# Nanobody substitutions against an Actinobacillus LysR-family regulator

The nanobody covered a largely helical surface of a LysR-family transcriptional regulator from Actinobacillus, where acidic and polar side chains lay among aromatic and aliphatic ones.

Target sequence: MDRVQTLQVFTHVVETGSFSKAADQLNLHVSAVSKAVKYLENQLGLRLLNRTTRSLKLTAEGEAFYEKAQFLLAELEETFQDLSGVSQQAKGKLRIEMPTVVAPFVIAKLPDFQRLYPEIQLVITVSDQFE

Starting nanobody: QVQLVESGGGLVQAGGSLRLSCGASGTDFILSTAGWYRQASGKQRELVASIGSSYITDYADSVKGRFTISRDNAKNTVYLQMNSLKPEDTAVYYCKATFIRGGDRYEYWGQGTQVTVSS

Co-folded model of the target and the binder:
């Protein structure tokens, strides 16, 4: 399971309030959903969910991470929609701006994109606007 | 105070299409789950489609393959594309949105938009 899918699984568990309900809606075994959440916690060195209650509750760190996961998934979706919108063009410059948090995921896909659209010149700007 | 406003309902012939929109105002938060419910006269309100922040969707069996839910977080809008409409799709369609803050769930409903499918 890649990191994007793992973020989606965690976000969905939070939103359904249940590992079992999330697993059913994802067409996954509950063990795969549990492993995805565990993977995130290990990678972050943080507890995201309270494991001792029957109702799922976010830890303080889990709430902060959930909000960042929502933002990241939205930015990824927008970025891939922008790239898909230019699939009808055979040539030209495509200008894409993205937050720093998104850039590694997009850069990993660039070789595949350039193979499909070799006459498109990508101009990528990575920037964050903070307030 | 979050407000949801539906649009796009109306009268359409069987086999036709409609696109429902639900605009959310009064919040800076990315909504957690958004979706569409419908209520036919004399029946209980039922889920039609939902979409989470993860873009994972859920559909009622009766609409699978015909309806598509999507969201545009930049516009705070949720859409329901309804194709191949049938008379049994006739109902008031309600937008529902939730968000999670401080571990609590908050739900909001629109006022509904009528969809009528004639044979």
């Amino acid at each position: 399971m890649d990191r994007v899918q793992t973020l989606q699984v965690f976000t969905h568990v939070v939103e359904t309030g249940s590992f079992s309900k999330a697993a059913d809606q994802l067409n996954l075994h509950v063990s795969a959903v549990s492993k995805a959440v565990k993977y995130l916690e290990n990678q972050l060195g943080l507890r995201l969910l309270n494991r001792t209650t029957r109702s799922l509750k976010l830890t303080a760190e889990g709430e902060a991470f959930y909000e960042k996961a929502q933002f990241l998934l939205a930015e990824l979706e927008e970025t891939f929609q922008d790239l898909s919108g230019v699939s009808q063009q055979a040539k030209g410059k495509l200008r894409i701006e993205m937050p720093t948090v998104v850039a590694p995921f997009v850069i990993a896909k660039l070789p595949d994109f350039q193979r499909l659209y070799p006459e498109i010149q990508l101009v990528i700007t990575v920037s964050d606007q903070f307030e | 105070q979050v407000q949801l406003v539906e649009s796009g309902g109306g009268l359409v012939q069987a086999g036709g299409s409609l696109r429902l929109s639900c605009g959310a105002s009064g919040t800076d938060f990315i909504l957690s789950t958004a979706g569409w419910y419908r209520q036919a006269s004399g029946k209980q309100r039922e889920l039609v489609a939902s979409i989470g922040s993860s873009y994972i969707t859920d559909y009622a069996d009766s609409v699978k393959g015909r309806f598509t839910i999507s969201r545009d977080n930049a516009k705070n809008t949720v859409y329901l594309q309804m194709n191949s409409l049938k008379p049994e799709d006739t109902a008031v369609y309600y937008c529902k949105a939730t968000f999670i803050r401080g571990g609590d769930r908050y739900e909001y409903w629109g006022q509904g938009t009528q969809v009528t499918v004639s044979s």

One side of this surface included the target's Gln8, His12, Glu15 and Leu26, and the other ran from Glu63 through Tyr66 and Gln70 to Glu77. Nanobody numbering is sequential along the chain. All structures were modelled, and every verdict on binding is a prediction drawn from them, not a measurement. Each candidate was built on and compared with the current lead, initially the starting nanobody.

## Threonine in place of Asp58

Threonine in place of Asp58, in the binder's CDR2, was predicted to be deleterious. The aspartate had grazed the target's Gln25, while threonine made no lasting contact. Elsewhere, binder Thr33 settled against Glu15, but Ile30 lost its backbone hydrogen bond to Gln70 and Ser54 drew away from Thr11. These small shifts offered no clear cause.

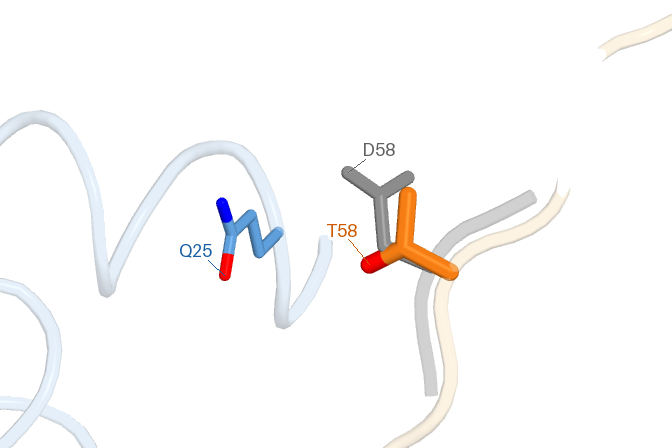
Threonine (orange) in place of Asp58 (gray), with the target's Gln25 (blue). Dashes in these pictures mark polar contacts in a single prediction; the discussion ignores those that don't recur across predictions.

## Leucine in place of Ile56, alanine in place of Arg105

With leucine at CDR2 position 56 and alanine at CDR3 position 105, predicted binding was weaker. Ile56 had rested against the target's His12 and Leu26, and Arg105 had hydrogen-bonded to the backbone of Val14 and Glu15. The candidate could not be placed reliably. Alanine cannot supply arginine's bonds, but leucine's different branching may also have mattered.

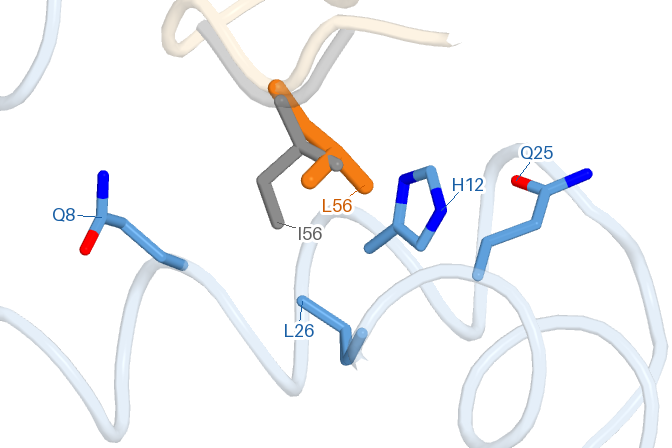
Leucine in place of Ile56, overlaid on the earlier pose near target Gln8, His12, Gln25 and Leu26.

## Histidine in place of Gly103

Histidine in place of Gly103 in CDR3 was predicted to be severely damaging. Glycine had only brushed the target's Glu63, and the candidate's position was uncertain. The loop may have needed a backbone shape that glycine adopts more easily.

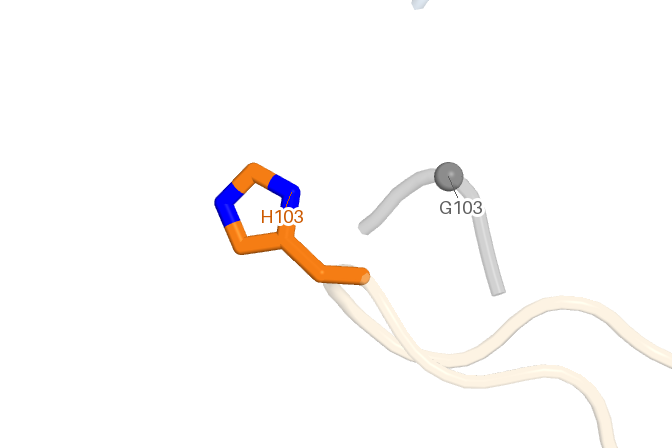
Histidine in place of Gly103, overlaid on the earlier pose, with no target residue near enough to draw.

## Lysine in place of Gly102

Lysine in place of the neighbouring Gly102 was expected to reduce affinity sharply. Glycine's backbone had hydrogen-bonded to the target's Glu63. Although a positive charge might seem suited to that glutamate, no dependable binding arrangement emerged.

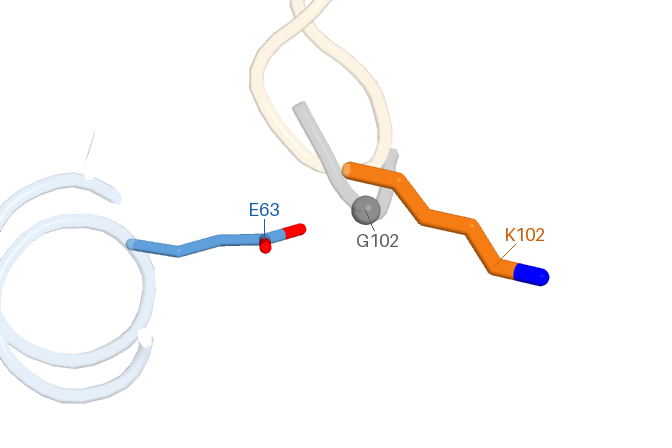
Lysine in place of Gly102, with target Glu63.

## Valine in place of Gly102

The candidate with valine in place of Gly102 was expected to be a much weaker binder. It could not be positioned with confidence, leaving the backbone bond to target Glu63 in doubt. Charged and hydrophobic replacements had fared alike, suggesting a need for glycine's size or flexibility.

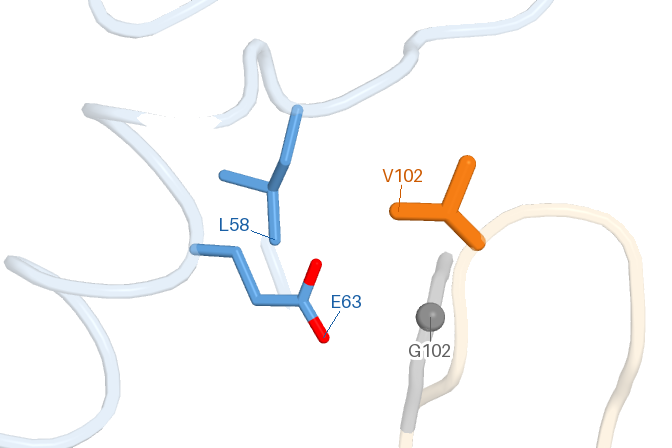
Valine in place of Gly102, overlaid on the earlier pose near target Leu58 and Glu63.

## Valine in place of Ile30, arginine in place of Ser53

Valine at CDR1 position 30 with arginine at CDR2 position 53 was predicted to be strongly deleterious. Ile30 had lain against the target's Gln70 and Phe71, while Ser53 bridged Glu15 and Gln70 with hydrogen bonds. The new model was unreliable. Arginine may have been too long for that bridge, though the effect of the shorter valine could not be separated.

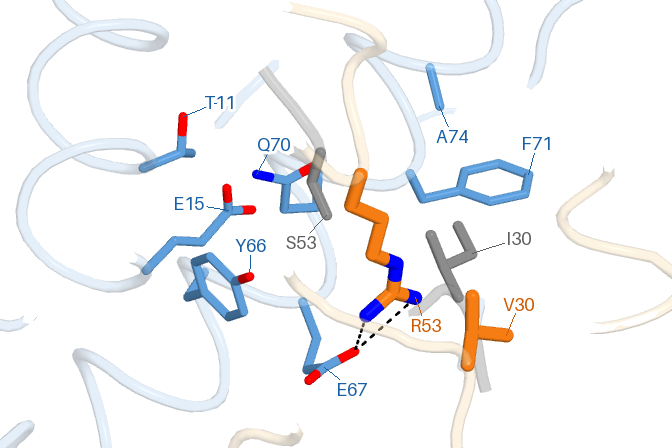
Arginine in place of Ser53 and valine in place of Ile30, with target residues including Glu15, Gln70 and Phe71.

## Asparagine in place of Ser32, tyrosine in place of Gly102

Predicted binding was far weaker with asparagine at CDR1 position 32 and tyrosine at CDR3 position 102. Ser32 had contacted the target's Glu15 and hydrogen-bonded to Tyr66, and Gly102 had bonded to Glu63. No trustworthy placement was found. Losing that glycine could have sufficed, given the earlier results, but asparagine may have contributed.

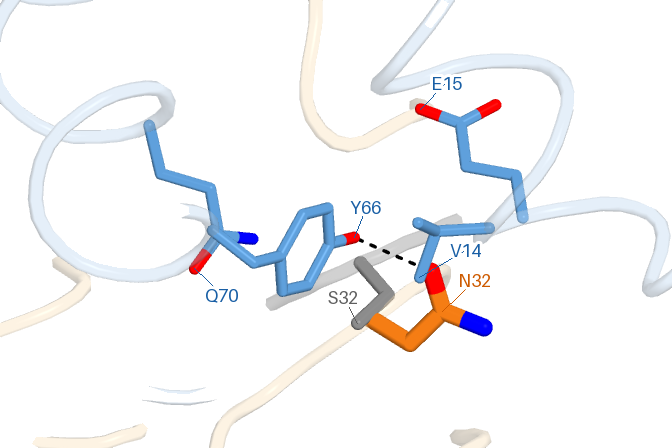
Asparagine in place of Ser32, with target Val14, Glu15, Tyr66 and Gln70.

## Glutamine in place of Ile30, tyrosine in place of Ser54

Glutamine at CDR1 position 30 and tyrosine at CDR2 position 54 were together expected to reduce affinity greatly. Ser54 had sat against the target's Gln8 and Thr11, with a backbone hydrogen bond to Gln8. The candidate's orientation was unresolved. The ring may have crowded that helix, or polar glutamine may have suited Phe71 less well than isoleucine.

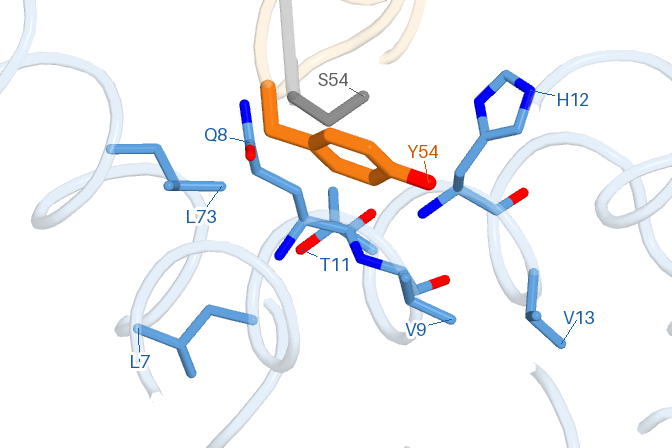
Tyrosine in place of Ser54, overlaid on the earlier pose near target Gln8, Thr11, His12 and Leu73.

## Isoleucine in place of Leu31, leucine in place of Thr33

Isoleucine at position 31 with leucine at 33, both in CDR1, was predicted to be advantageous, and this candidate became the current lead. Residue 31 still only skimmed the target's Gln70. Thr33 had scarcely reached Glu15, whereas leucine lay against Glu15 and Thr16, and binder Ile56 gained contact with Gln8. Covering the carbon portions of those polar side chains plausibly helped, although neither substitution was tested alone. Ile30's bond to Gln70 and Ser54's contact with Thr11 disappeared, so both seemed dispensable.

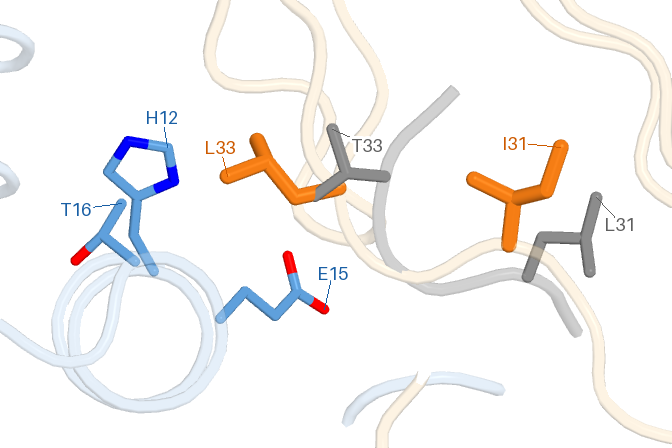
Leucine in place of Thr33 and isoleucine in place of Leu31, with target His12, Glu15 and Thr16.

## Histidine in place of Ser50

Histidine in place of Ser50 in CDR2 was predicted to be damaging. It made fuller contact with the target's Gln25 than serine had, but binder Ile56 lost His12 and Asp58 lost Gln25. The added bulk apparently displaced its neighbours.

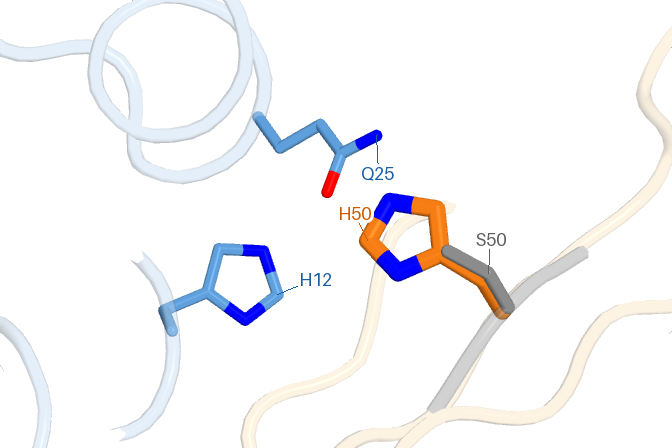
Histidine in place of Ser50, with target His12 and Gln25.

## Arginine in place of Ser50

Arginine in place of Ser50 made predicted binding much weaker. Like serine, it hardly met the target's Gln25, yet the nanobody shifted, parting binder Leu33 from Thr16 and Asp58 from Gln25. Again, a large side chain seemed to disturb the surrounding fit.

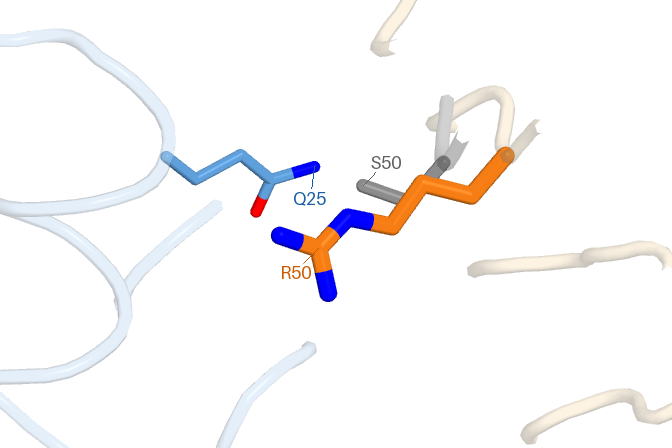
Arginine in place of Ser50, with target Gln25.

## Glycine in place of Ser54

Glycine in place of Ser54 in CDR2 was expected to enhance affinity, and it was carried into the current lead. The backbone hydrogen bond to the target's Gln8 survived, while serine's packing against that residue was lost. No contact was gained, so the benefit may have come from an easier turn or less crowding against the helix.

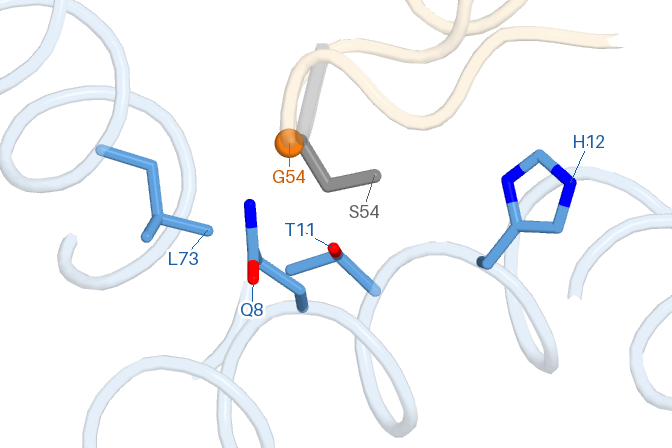
Glycine in place of Ser54, with target Gln8, Thr11, His12 and Leu73.

## Lysine in place of Ser32, leucine in place of Gly52

The candidate with lysine at CDR1 position 32 and leucine at CDR2 position 52 was expected to be a far weaker binder. In the current lead, Ser32 hydrogen-bonded to the target's Tyr66 and Gln70, and Gly52 lightly touched His12 and Glu15. The modelled placement was doubtful, and either larger side chain may have lacked room.

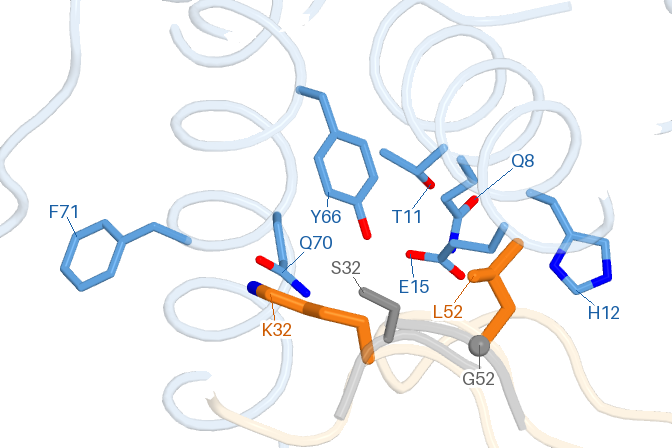
Lysine in place of Ser32 and leucine in place of Gly52, overlaid on the earlier pose near target His12, Glu15, Tyr66 and Gln70.

## Aspartate in place of Ser32, phenylalanine in place of Leu33

Aspartate at 32 with phenylalanine at 33 was predicted to be highly deleterious. Both original CDR1 residues had contacted the target's Glu15, but the candidate found no convincing fit. Aspartate might have been repelled by that glutamate, or the rigid ring might have fitted poorly beside Thr16.

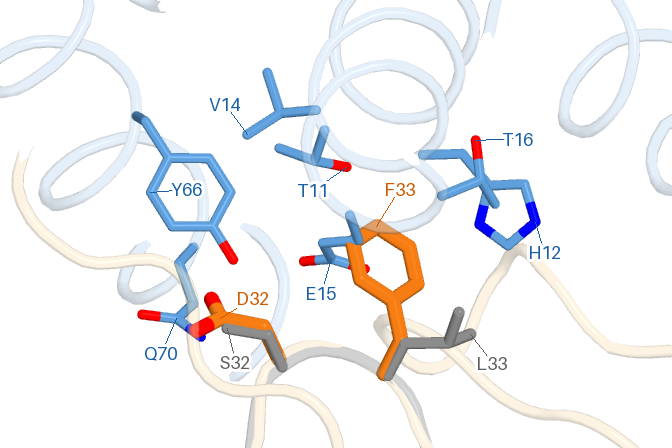
Phenylalanine in place of Leu33 and aspartate in place of Ser32, overlaid on the earlier pose near target Glu15, Thr16 and Tyr66.

## Leucine in place of Ile31, serine in place of Leu33

Restoring leucine at 31 while placing serine at 33 was expected to reduce affinity substantially. The new contacts could not be established. Serine was probably too short to cover the target's Glu15 and Thr16 as Leu33 had, although the reversion beside Gln70 could also have counted.

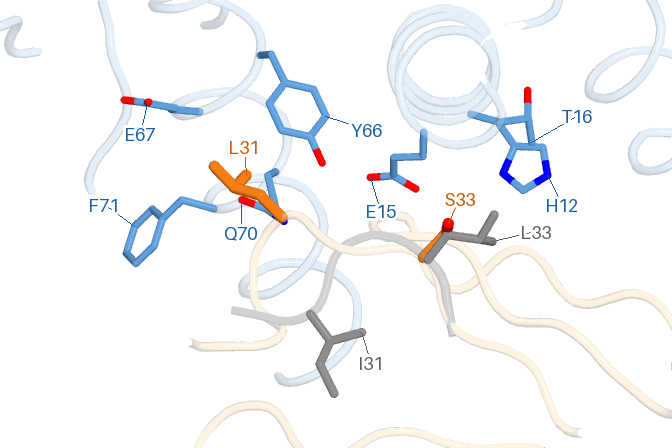
Serine in place of Leu33 and leucine in place of Ile31, overlaid on the earlier pose near target Glu15, Thr16 and Gln70.

## Asparagine in place of Ser32

With asparagine alone in place of Ser32, predicted binding was weaker. It kept serine's contact with the target's Glu15 and hydrogen bond to Tyr66, but not the bond to Gln70, and binder Ser53 no longer nestled against Gln70. Even modest enlargement appeared to strain this spot.

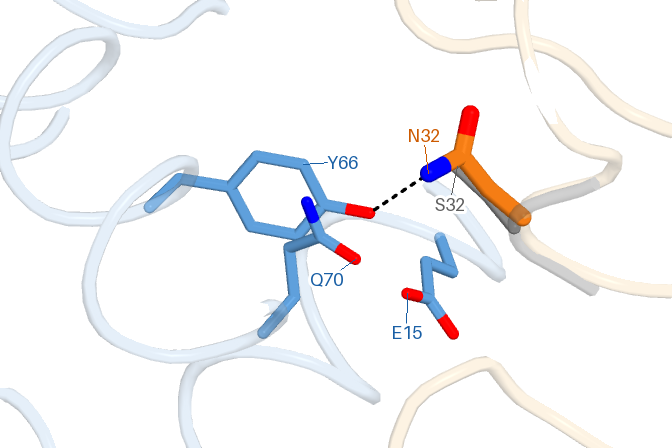
Asparagine in place of Ser32, with target Glu15, Tyr66 and Gln70.

## Glycine in place of Ser32, serine in place of Thr98

Glycine at CDR1 position 32 with serine at CDR3 position 98 was predicted to be beneficial, and both joined the current lead. Glycine gave up serine's hydrogen bonds to the target's Tyr66 and Gln70, while residue 98 stayed marginal to Glu15. Binder Ile31 gained a backbone hydrogen bond to Gln70, and Gly103 bonded backbone to backbone with target Leu58. Binder Asp58, Ile100 and Arg105 lost contact with Gln25, Glu15 and Gly17, respectively. The smaller side chains may have let the loops settle differently, but their separate effects were unknown.

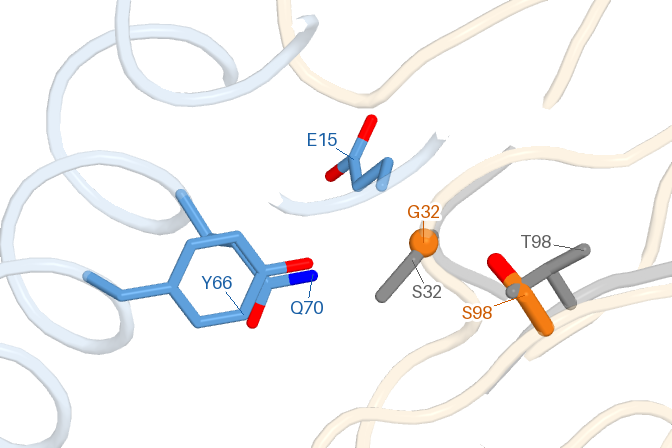
Glycine in place of Ser32 and serine in place of Thr98, with target Glu15, Tyr66 and Gln70.

## Asparagine in place of Ile31 and Gly32

Asparagine at both 31 and 32 in CDR1 was predicted to be very damaging. Each met the target only loosely, and residue 31 lost its backbone bond to Gln70. Binder Asp58 regained Gln25, but Tyr55 left Ala74 and Gly103 lost its bond to target Leu58. This was consistent with crowding at 32, though the change at 31 may have shared responsibility.

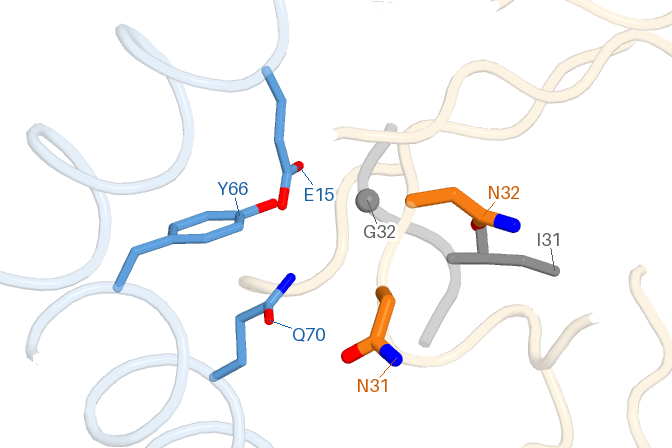
Asparagine in place of Gly32 and Ile31, with target Glu15, Tyr66 and Gln70.

## The resulting design and the target's preferences

The best design carried Ile31, Gly32, Leu33, Gly54 and Ser98. Its interface was modelled with confidence, and its predicted binding was far stronger than that of the starting nanobody.

Final nanobody: QVQLVESGGGLVQAGGSLRLSCGASGTDFIIGLAGWYRQASGKQRELVASIGSGYITDYADSVKGRFTISRDNAKNTVYLQMNSLKPEDTAVYYCKASFIRGGDRYEYWGQGTQVTVSS

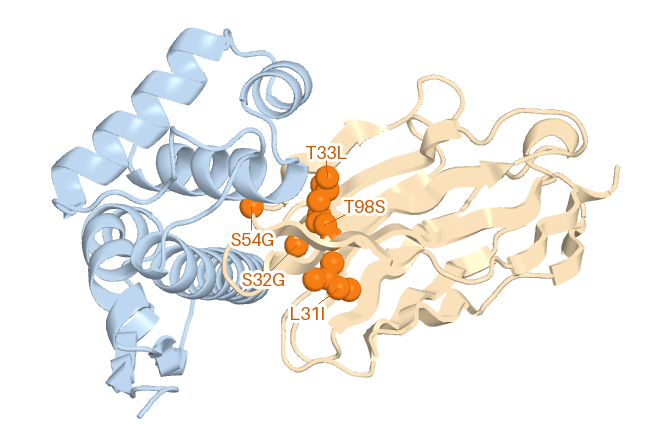
The final complex, with the target in pale blue, the binder in pale orange and side chains differing from the start as orange spheres.

The predictions favored small binder residues where the loops met the target closely. Ser53 bridged the target's Glu15 and Gln70, while backbone hydrogen bonds joined Ile31 to Gln70, Gly54 to Gln8, Gly102 to Glu63, and Gly103 to Leu58 and Glu63.

Around these, the favored design used hydrophobic side chains: Ile30 against target Gln70, Leu33 against Glu15 and Thr16, Ile56 against Gln8, His12 and Leu26, and Ile100 against Val14 and Tyr66. Binder Tyr55 covered Ala74 and Glu77, Asp104 formed a salt bridge with Lys57, and Arg105 bonded to the backbone of Glu15. None of these side chains was varied alone, so their individual importance remained uncertain.

The predictions argued against replacing the binder's Gly102, Gly103 or Asp58, or enlarging positions 32 and 50. Glycine was preferred at 54, and no candidate that added a positive side chain was favored, despite the target's glutamates.